How can a small protein grip a surface that mixes oily side chains, charged groups and exposed strand backbone? Burying the oily parts is favorable, but polar groups stripped of water need new partners. A site on a DUF3445 domain-containing protein from Gammaproteobacteria poses this problem for an 82-residue minibinder. All structures and outcomes here are computed predictions, plausible but untested by experiment.

Target sequence: MKLNSEINSPLLPSPDQSTVLELGLRHGAMAEWLAVDDDLSIFHAHKLQQIDSHRGEVIAVLPESELAQKEFCRLLLAHLTERHGERYTISGNDLSTRDGRLKWPLPATDLQSCCLWIQEDICLLQALNEEYVLTAASVCSPSNWRLSEKIGKALGAIHDPVPGYGDTLHARTNKLLHKLGKDKVIIRYNWSVQAGNELCWRPELYPAQEPAGPYWRVERQTLRRLPETGAIAFGIRIFLESFTKLESRQPGFTATLREIIERLPEEQQRYKGLDSLLARPEFGALKS

Starting binder: GEVKRRKITAPLSPDSTLEEQRSVLSELDNLTEDELEDLQIMLQILLEQAGSTKVEIIVLVKDDEVVVEFKADSPSGFFVGF

Structure prediction before any mutation:
Amino acid sequence: MKLNSEINSPLLPSPDQSTVLELGLRHGAMAEWLAVDDDLSIFHAHKLQQIDSHRGEVIAVLPESELAQKEFCRLLLAHLTERHGERYTISGNDLSTRDGRLKWPLPATDLQSCCLWIQEDICLLQALNEEYVLTAASVCSPSNWRLSEKIGKALGAIHDPVPGYGDTLHARTNKLLHKLGKDKVIIRYNWSVQAGNELCWRPELYPAQEPAGPYWRVERQTLRRLPETGAIAFGIRIFLESFTKLESRQPGFTATLREIIERLPEEQQRYKGLDSLLARPEFGALKS
Amino acid sequence: GEVKRRKITAPLSPDSTLEEQRSVLSELDNLTEDELEDLQIMLQILLEQAGSTKVEIIVLVKDDEVVVEFKADSPSGFFVGF
Repeated sequence: MKLNSEINSPLLPSPDQSTVLELGLRHGAMAEWLAVDDDLSIFHAHKLQQIDSHRGEVIAVLPESELAQKEFCRLLLAHLTERHGERYTISGNDLSTRDGRLKWPLPATDLQSCCLWIQEDICLLQALNEEYVLTAASVCSPSNWRLSEKIGKALGAIHDPVPGYGDTLHARTNKLLHKLGKDKVIIRYNWSVQAGNELCWRPELYPAQEPAGPYWRVERQTLRRLPETGAIAFGIRIFLESFTKLESRQPGFTATLREIIERLPEEQQRYKGLDSLLARPEFGALKS
Repeated sequence: GEVKRRKITAPLSPDSTLEEQRSVLSELDNLTEDELEDLQIMLQILLEQAGSTKVEIIVLVKDDEVVVEFKADSPSGFFVGF
């Protein structure tokens, strides 16, 4: 799969610093909720293929999510037509892209249907007692994790494998989710490296030889309140670019990243899949 | 709709007190108490992950809508994700 979107600073390693990355956490306006661009058709074809071949692995819903899914689809439709009218329009009983490439029947009342309109993967979290629980998801582009292992689990249990996530950070994150108002979006970024260009990344399934790789993977993660049901929509928008292409646009990228990776704690390296990548003979050193 | 952009740089770390954090955030205009509380929690999350002694706060205002972005250099290199 070959994406056209380019990853730019500040989402790249800083060549003049020993820091890993500039950490960003944004309290944004609702207009910034979703990142739709010219790669929509590529993501759409990918999502259709994943649903067709792997539905039980990419779609998961619990019965208590029914109203939250309906609310999400309604808010999504309104957002796309009101904030992305240059890309989307309603024609008769269909949502359509203005370039005429994509069309979907309305209404849509579940994640499997309305997540086809966008590039993001979506997880719905609902409060049970004081914990948010994953109650519905459409996740066609996960990096080395499985939805079946997460559905129905509380946020703390979902984070068990994440290095550095402790009781204090969990409590602050949970408080932030509880307090998040209806008019704002929280936006943050995460990154990783993968050997191939697959949006759904499974390192054990990917061939060791990829001429353009490895690839820089950035997740634009969003949190939004669904005000009627009180659910939180967690969105994940993937950006993926080869080191070859990045190096040509930013000489020194690979060398800088290698220095940063070598300073990461071993647990963080394992979580991001970097120790496995660096251990493979074909990726024993990242090329500049 | 005119866009106004303001940048504040502050010496904050995980050891900074709630009062010190709030003092920096109180320099921001046009925010409700609920928004300030949200921003303080977000700042605490950033500081715990970054360990930084320097935080940049970027405020954009358009049509009375306020967007706040926190950035920090991460000398420890940790960023905890979903």

The binder meets the target mainly through its second helix, third strand and tail loop. Each round makes replacements in the best design so far.

## Round 1

True or false: with alanine in place of Ile41, lysine in place of Glu48 and glutamate in place of Val67, predicted binding falls below the starting design's.

True, far below. Originally, the binder's helix sets Ile41 against target Lys175 and Leu176 and pairs Glu48 with target Arg172, while its strand rests Val67 on target Arg26, Gly28 and Ala29. The variant has no reliable placement. Lost packing and charge reversal could both contribute.

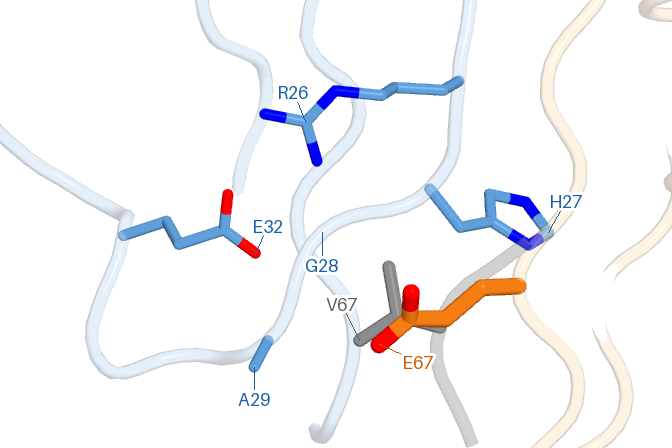
Glutamate (orange) in place of binder Val67 (gray), with target Arg26, Gly28 and Ala29 (blue). Dashes in these pictures mark polar contacts in a single prediction; the description keeps to bonds found in a majority of the models.

## Round 2

Give a verdict on isoleucine in place of Glu37: tighter, looser or the same binding?

Looser, by prediction. This helix glutamate forms a salt bridge with target Lys179. Isoleucine has no charge to offer, which may explain why the variant cannot be docked with confidence.

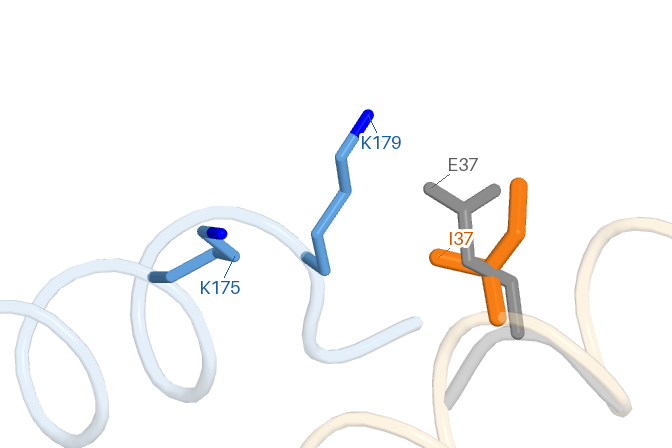
Isoleucine in place of binder Glu37, with target Lys175 and Lys179.

## Round 3

Is binding preserved with lysine in place of Ile41 and tyrosine in place of Phe82?

No, predicted binding drops sharply, and the binder's position becomes uncertain. Lysine puts charge where isoleucine covers target Leu176, and tyrosine adds a hydroxyl to a tail ring lying against target Ile158 and Phe234. Either could upset a nonpolar contact.

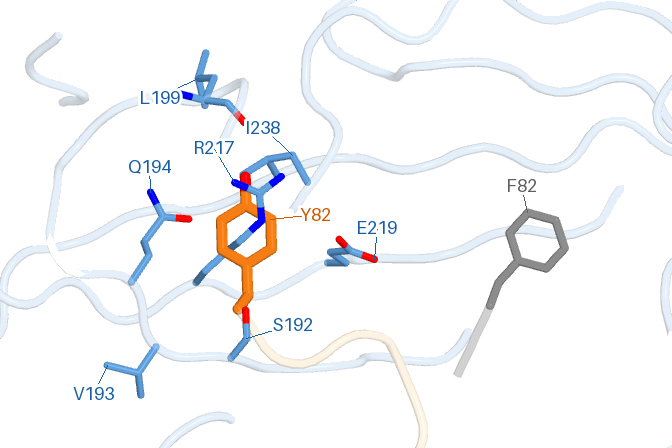
Tyrosine in place of binder Phe82, overlaid on the earlier pose, with target Ser192, Arg217 and Glu219.

## Round 4

Say whether glutamate in place of Asp34, asparagine in place of Asp38 and arginine in place of Leu46 raise binding.

They don't; modelled binding is much lower. In the starting helix, Asp34 grazes target Lys179, Asp38 leans on target His27, and Leu46 has no lasting target contact. With no dependable structure for the variant, the contacts leave the cause unclear.

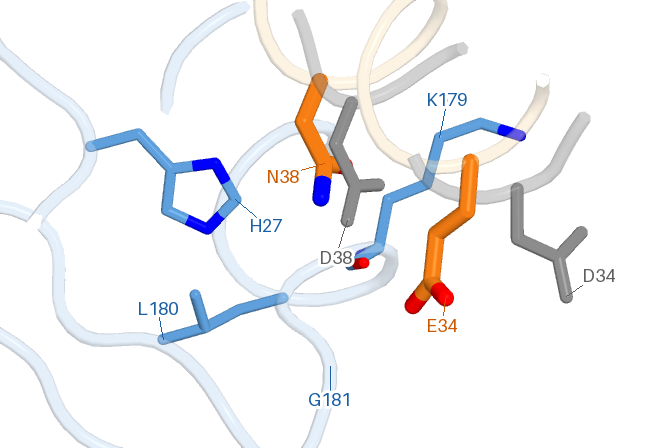
Asparagine in place of binder Asp38 and glutamate in place of Asp34, with target His27 and Lys179.

## Round 5

True or false: with glutamine in place of Leu39, the binder no longer binds as well as the best design so far.

False; it is predicted to bind about as well. The helix leucine rests on target His27, whereas glutamine only brushes it, suggesting that this contact matters little. The starting design stays.

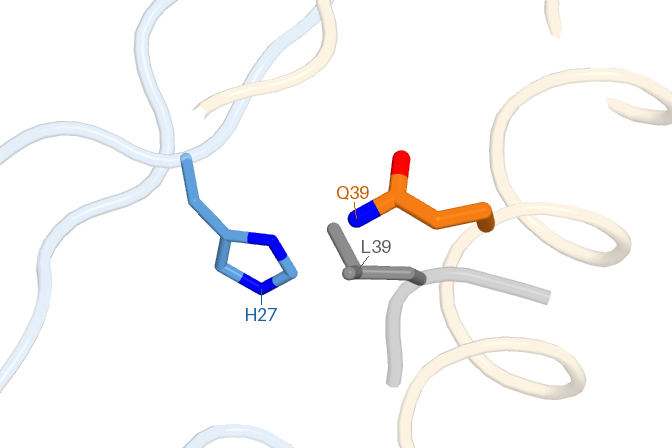
Glutamine in place of binder Leu39, with target His27.

## Round 6

Is binding tighter, looser or the same with valine in place of Asp38, aspartate in place of Ile45 and alanine in place of Glu48?

Much tighter in the prediction, and all three helix replacements carry forward. Binder position 38 shifts from target His27 to Lys179, whose hydrocarbon stem may suit valine. Position 45 trades packing against target Leu25, Leu169, Arg172 and Leu176 for a salt bridge with Arg188. Binder Ala48 gives up the bridge to target Arg172. No single replacement can take the credit.

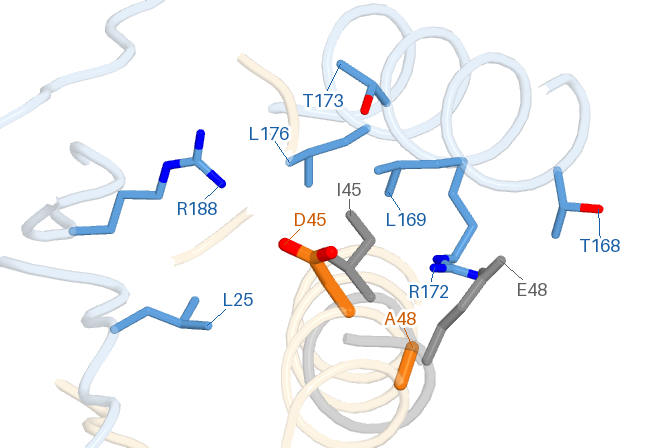
Aspartate in place of binder Ile45 and alanine in place of Glu48, with target Leu169, Arg172 and Arg188.

## Round 7

Is binding preserved with methionine in place of Ala50?

No, it is expected to be greatly reduced. The helix alanine just reaches target Leu23, while methionine finds no stable target partner. Binder Leu46 also leaves target Leu23, and binder Val67 leaves target Arg26, so the added bulk may disturb the fit indirectly.

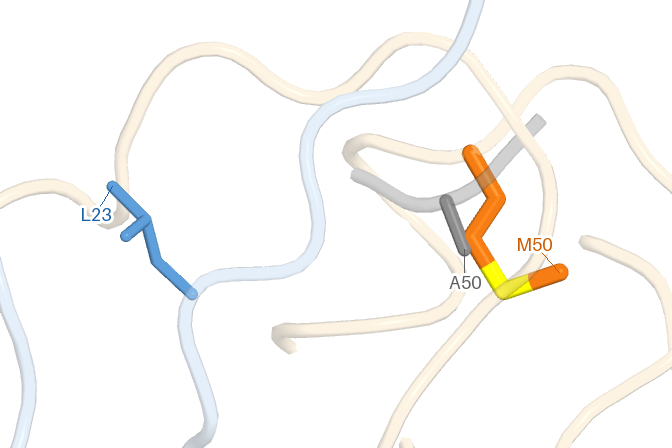
Methionine in place of binder Ala50, with target Leu23.

## Round 8

Say whether alanine in place of Val68 and arginine in place of Asp73 raise binding.

They don't; they lower predicted binding. In the binder's strand, position 68 keeps its backbone hydrogen bond with target His27, and position 73 still touches target Val20. Arginine removes a like-charge pairing with target Glu22, but the tail loses contacts with target Leu25, Asn190 and Trp191, perhaps outweighing that relief.

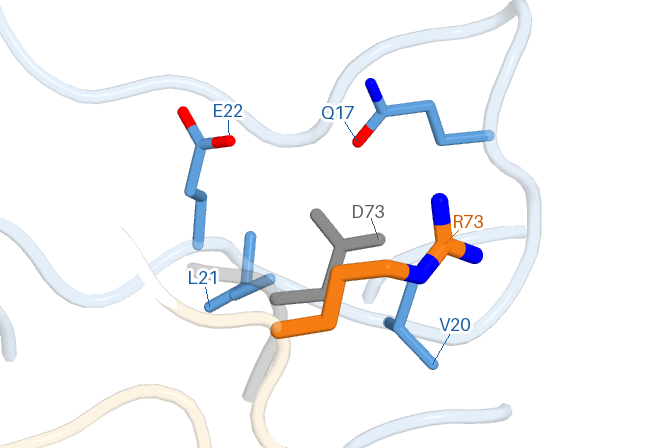
Arginine in place of binder Asp73, with target Val20 and Glu22.

## Round 9

True or false: with histidine in place of Phe79 and glutamine in place of Phe82, the binder falls behind the best design so far.

True, it is modelled to bind less well. Binder position 79 keeps its backbone hydrogen bond to target Asn190 but stops covering Leu23, Gly24, Leu25 and Arg188. Binder Phe82 nestles against target Arg188, Leu223 and Phe234, whereas glutamine merely skims Trp145 and Phe234. The more polar pair apparently fills these spaces poorly.

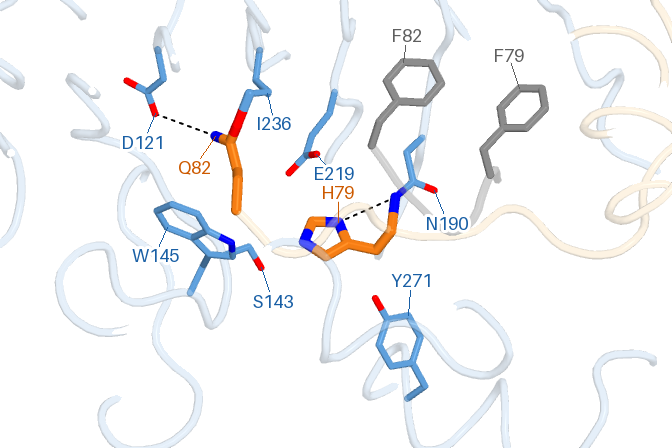
Histidine in place of binder Phe79 and glutamine in place of Phe82, with the old binder overlaid on the new pose near target Trp145 and Asn190.

## Round 10

Give a verdict on aspartate in place of Ile41, glutamine in place of Val68 and tyrosine in place of Phe78: tighter, looser or the same?

Far looser, as computed, with no trustworthy complex. Beforehand, binder Ile41 contacts target Arg172, Lys175 and Leu176, binder Val68 pairs with the backbone of target His27, and binder Phe78 meets target Asn190, Trp191, Gln268 and Lys272. Every replacement adds polarity, a plausible cost, but their effects cannot be separated.

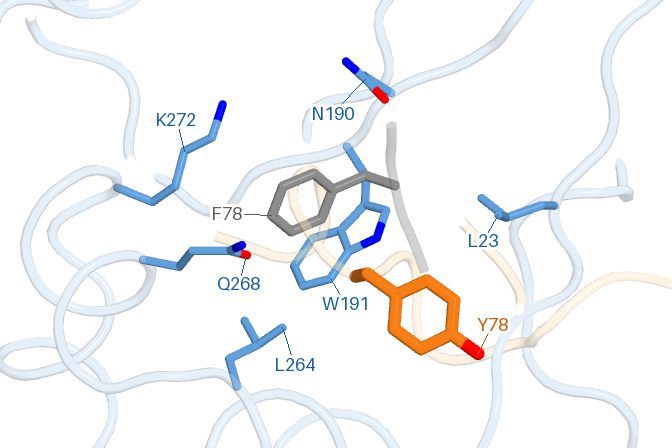
Tyrosine in place of binder Phe78, overlaid on the earlier pose, with target Trp191, Gln268 and Lys272.

## Round 11

Is binding preserved with alanine in place of Val38?

No, predicted binding falls steeply. Valine presses against target Lys179, while alanine scarcely reaches it or Leu176. This lone replacement suggests that the helix needs valine's extra carbons to span the gap.

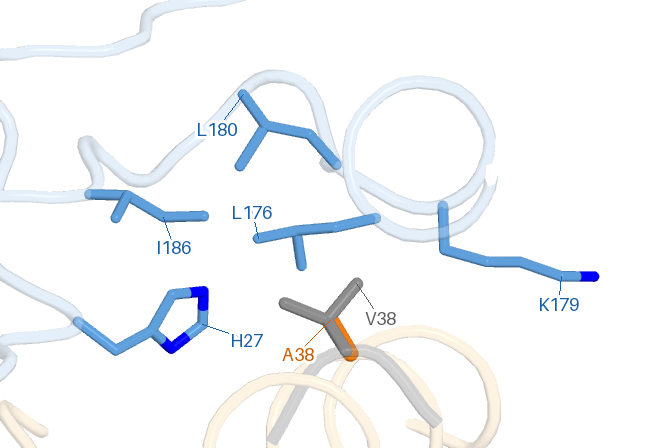
Alanine in place of binder Val38, with target Leu176 and Lys179.

## Round 12

Say whether proline in place of Asp73 and leucine in place of Phe78 raise binding.

They do in the prediction, and both carry forward. Proline touches target Val20 more lightly but removes a negative charge near Glu22. Leucine keeps the tail against target Trp191, Gln268 and Lys272, exchanging Asn190 for nonpolar Leu264. Reduced repulsion, better packing or both may be responsible.

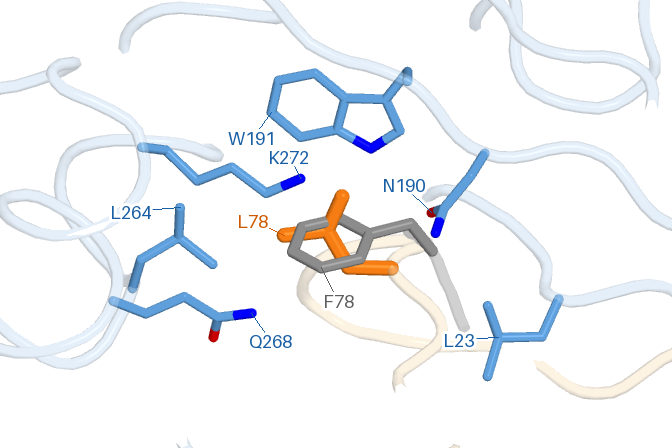
Leucine in place of binder Phe78, with target Trp191, Leu264 and Lys272.

## Round 13

True or false: with isoleucine in place of Asp45, the binder no longer binds as well as the best design so far.

False; it is predicted to bind better, so the starting residue returns and stays. Aspartate by now forms a salt bridge with target Arg172, whereas isoleucine lies against both Arg172 and Leu176. Nonpolar packing seems worth more here, implying that round 6 may succeed despite its aspartate.

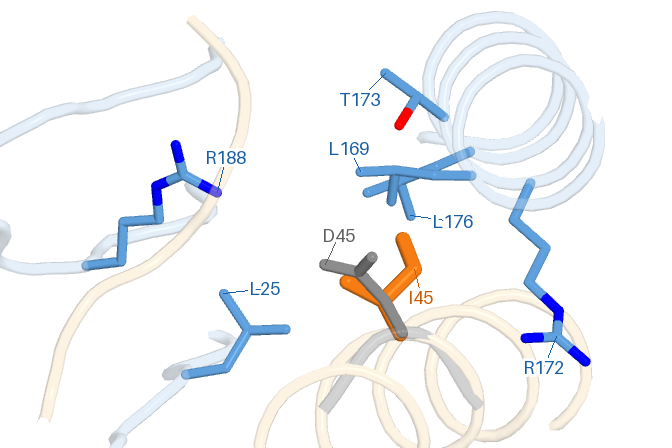
Isoleucine in place of binder Asp45, with target Arg172 and Leu176.

## Round 14

Is binding tighter, looser or the same with tryptophan in place of Met42, glutamate in place of Phe70 and methionine in place of Gly77?

Much looser by prediction, and the binder sits differently. Its flexible Met42 fits among target Leu25, Arg26, His27, Leu176 and Ile186; the bulkier tryptophan keeps Leu25 and Leu176 but shifts toward Leu23 and Arg188. Backbone hydrogen bonds vanish between binder position 70 and target Leu25, and between binder position 77 and target Trp191. Crowding or the new charge could drive the rearrangement.

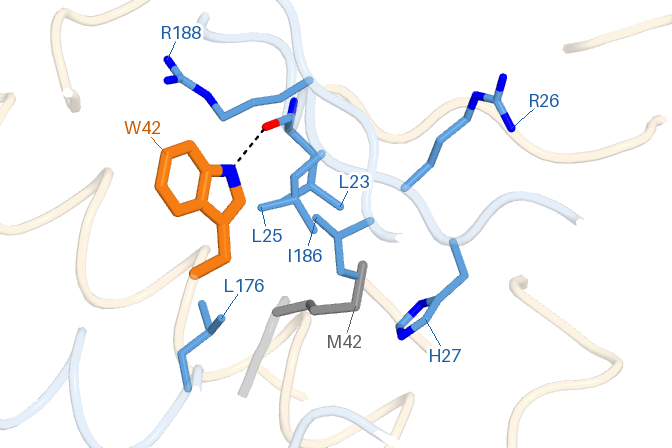
Tryptophan in place of binder Met42, with target Leu23, Leu25, Leu176 and Arg188.

## What this target wants

The best design overall comes from round 13 and is predicted to bind far better than the start. It carries valine in place of Asp38, alanine in place of Glu48, proline in place of Asp73 and leucine in place of Phe78.

Final binder: GEVKRRKITAPLSPDSTLEEQRSVLSELDNLTEDELEVLQIMLQILLAQAGSTKVEIIVLVKDDEVVVEFKAPSPSGLFVGF

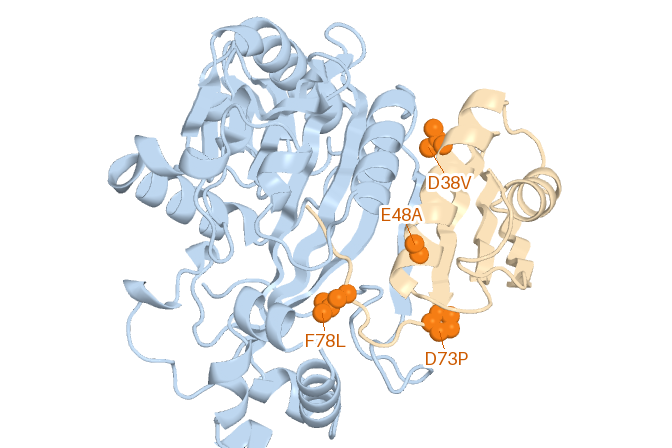
The final complex, with the target pale blue, the binder pale orange and side chains that differ from the start as orange spheres.

The predictions favor a nonpolar helix face against target Leu176 and the stems of Arg172 and Lys179. Single replacements support binder Val38 and Ile45, a small residue at 50, and Glu37 to pair with target Lys179. Binder position 39 tolerates glutamine.

Grouped replacements give less certain support to nonpolar binder Ile41 and Met42, uncharged Pro73, and a tail carrying Leu78, Phe79 and Phe82. The binder's strand pairs its backbone at 68, 70 and 72 with target His27, Leu25 and Leu23.

The predictions disfavor adding polarity at the binder's main nonpolar contacts, shrinking its Val38, enlarging its Ala50, or disturbing the backbone hydrogen bonds of its strand and tail.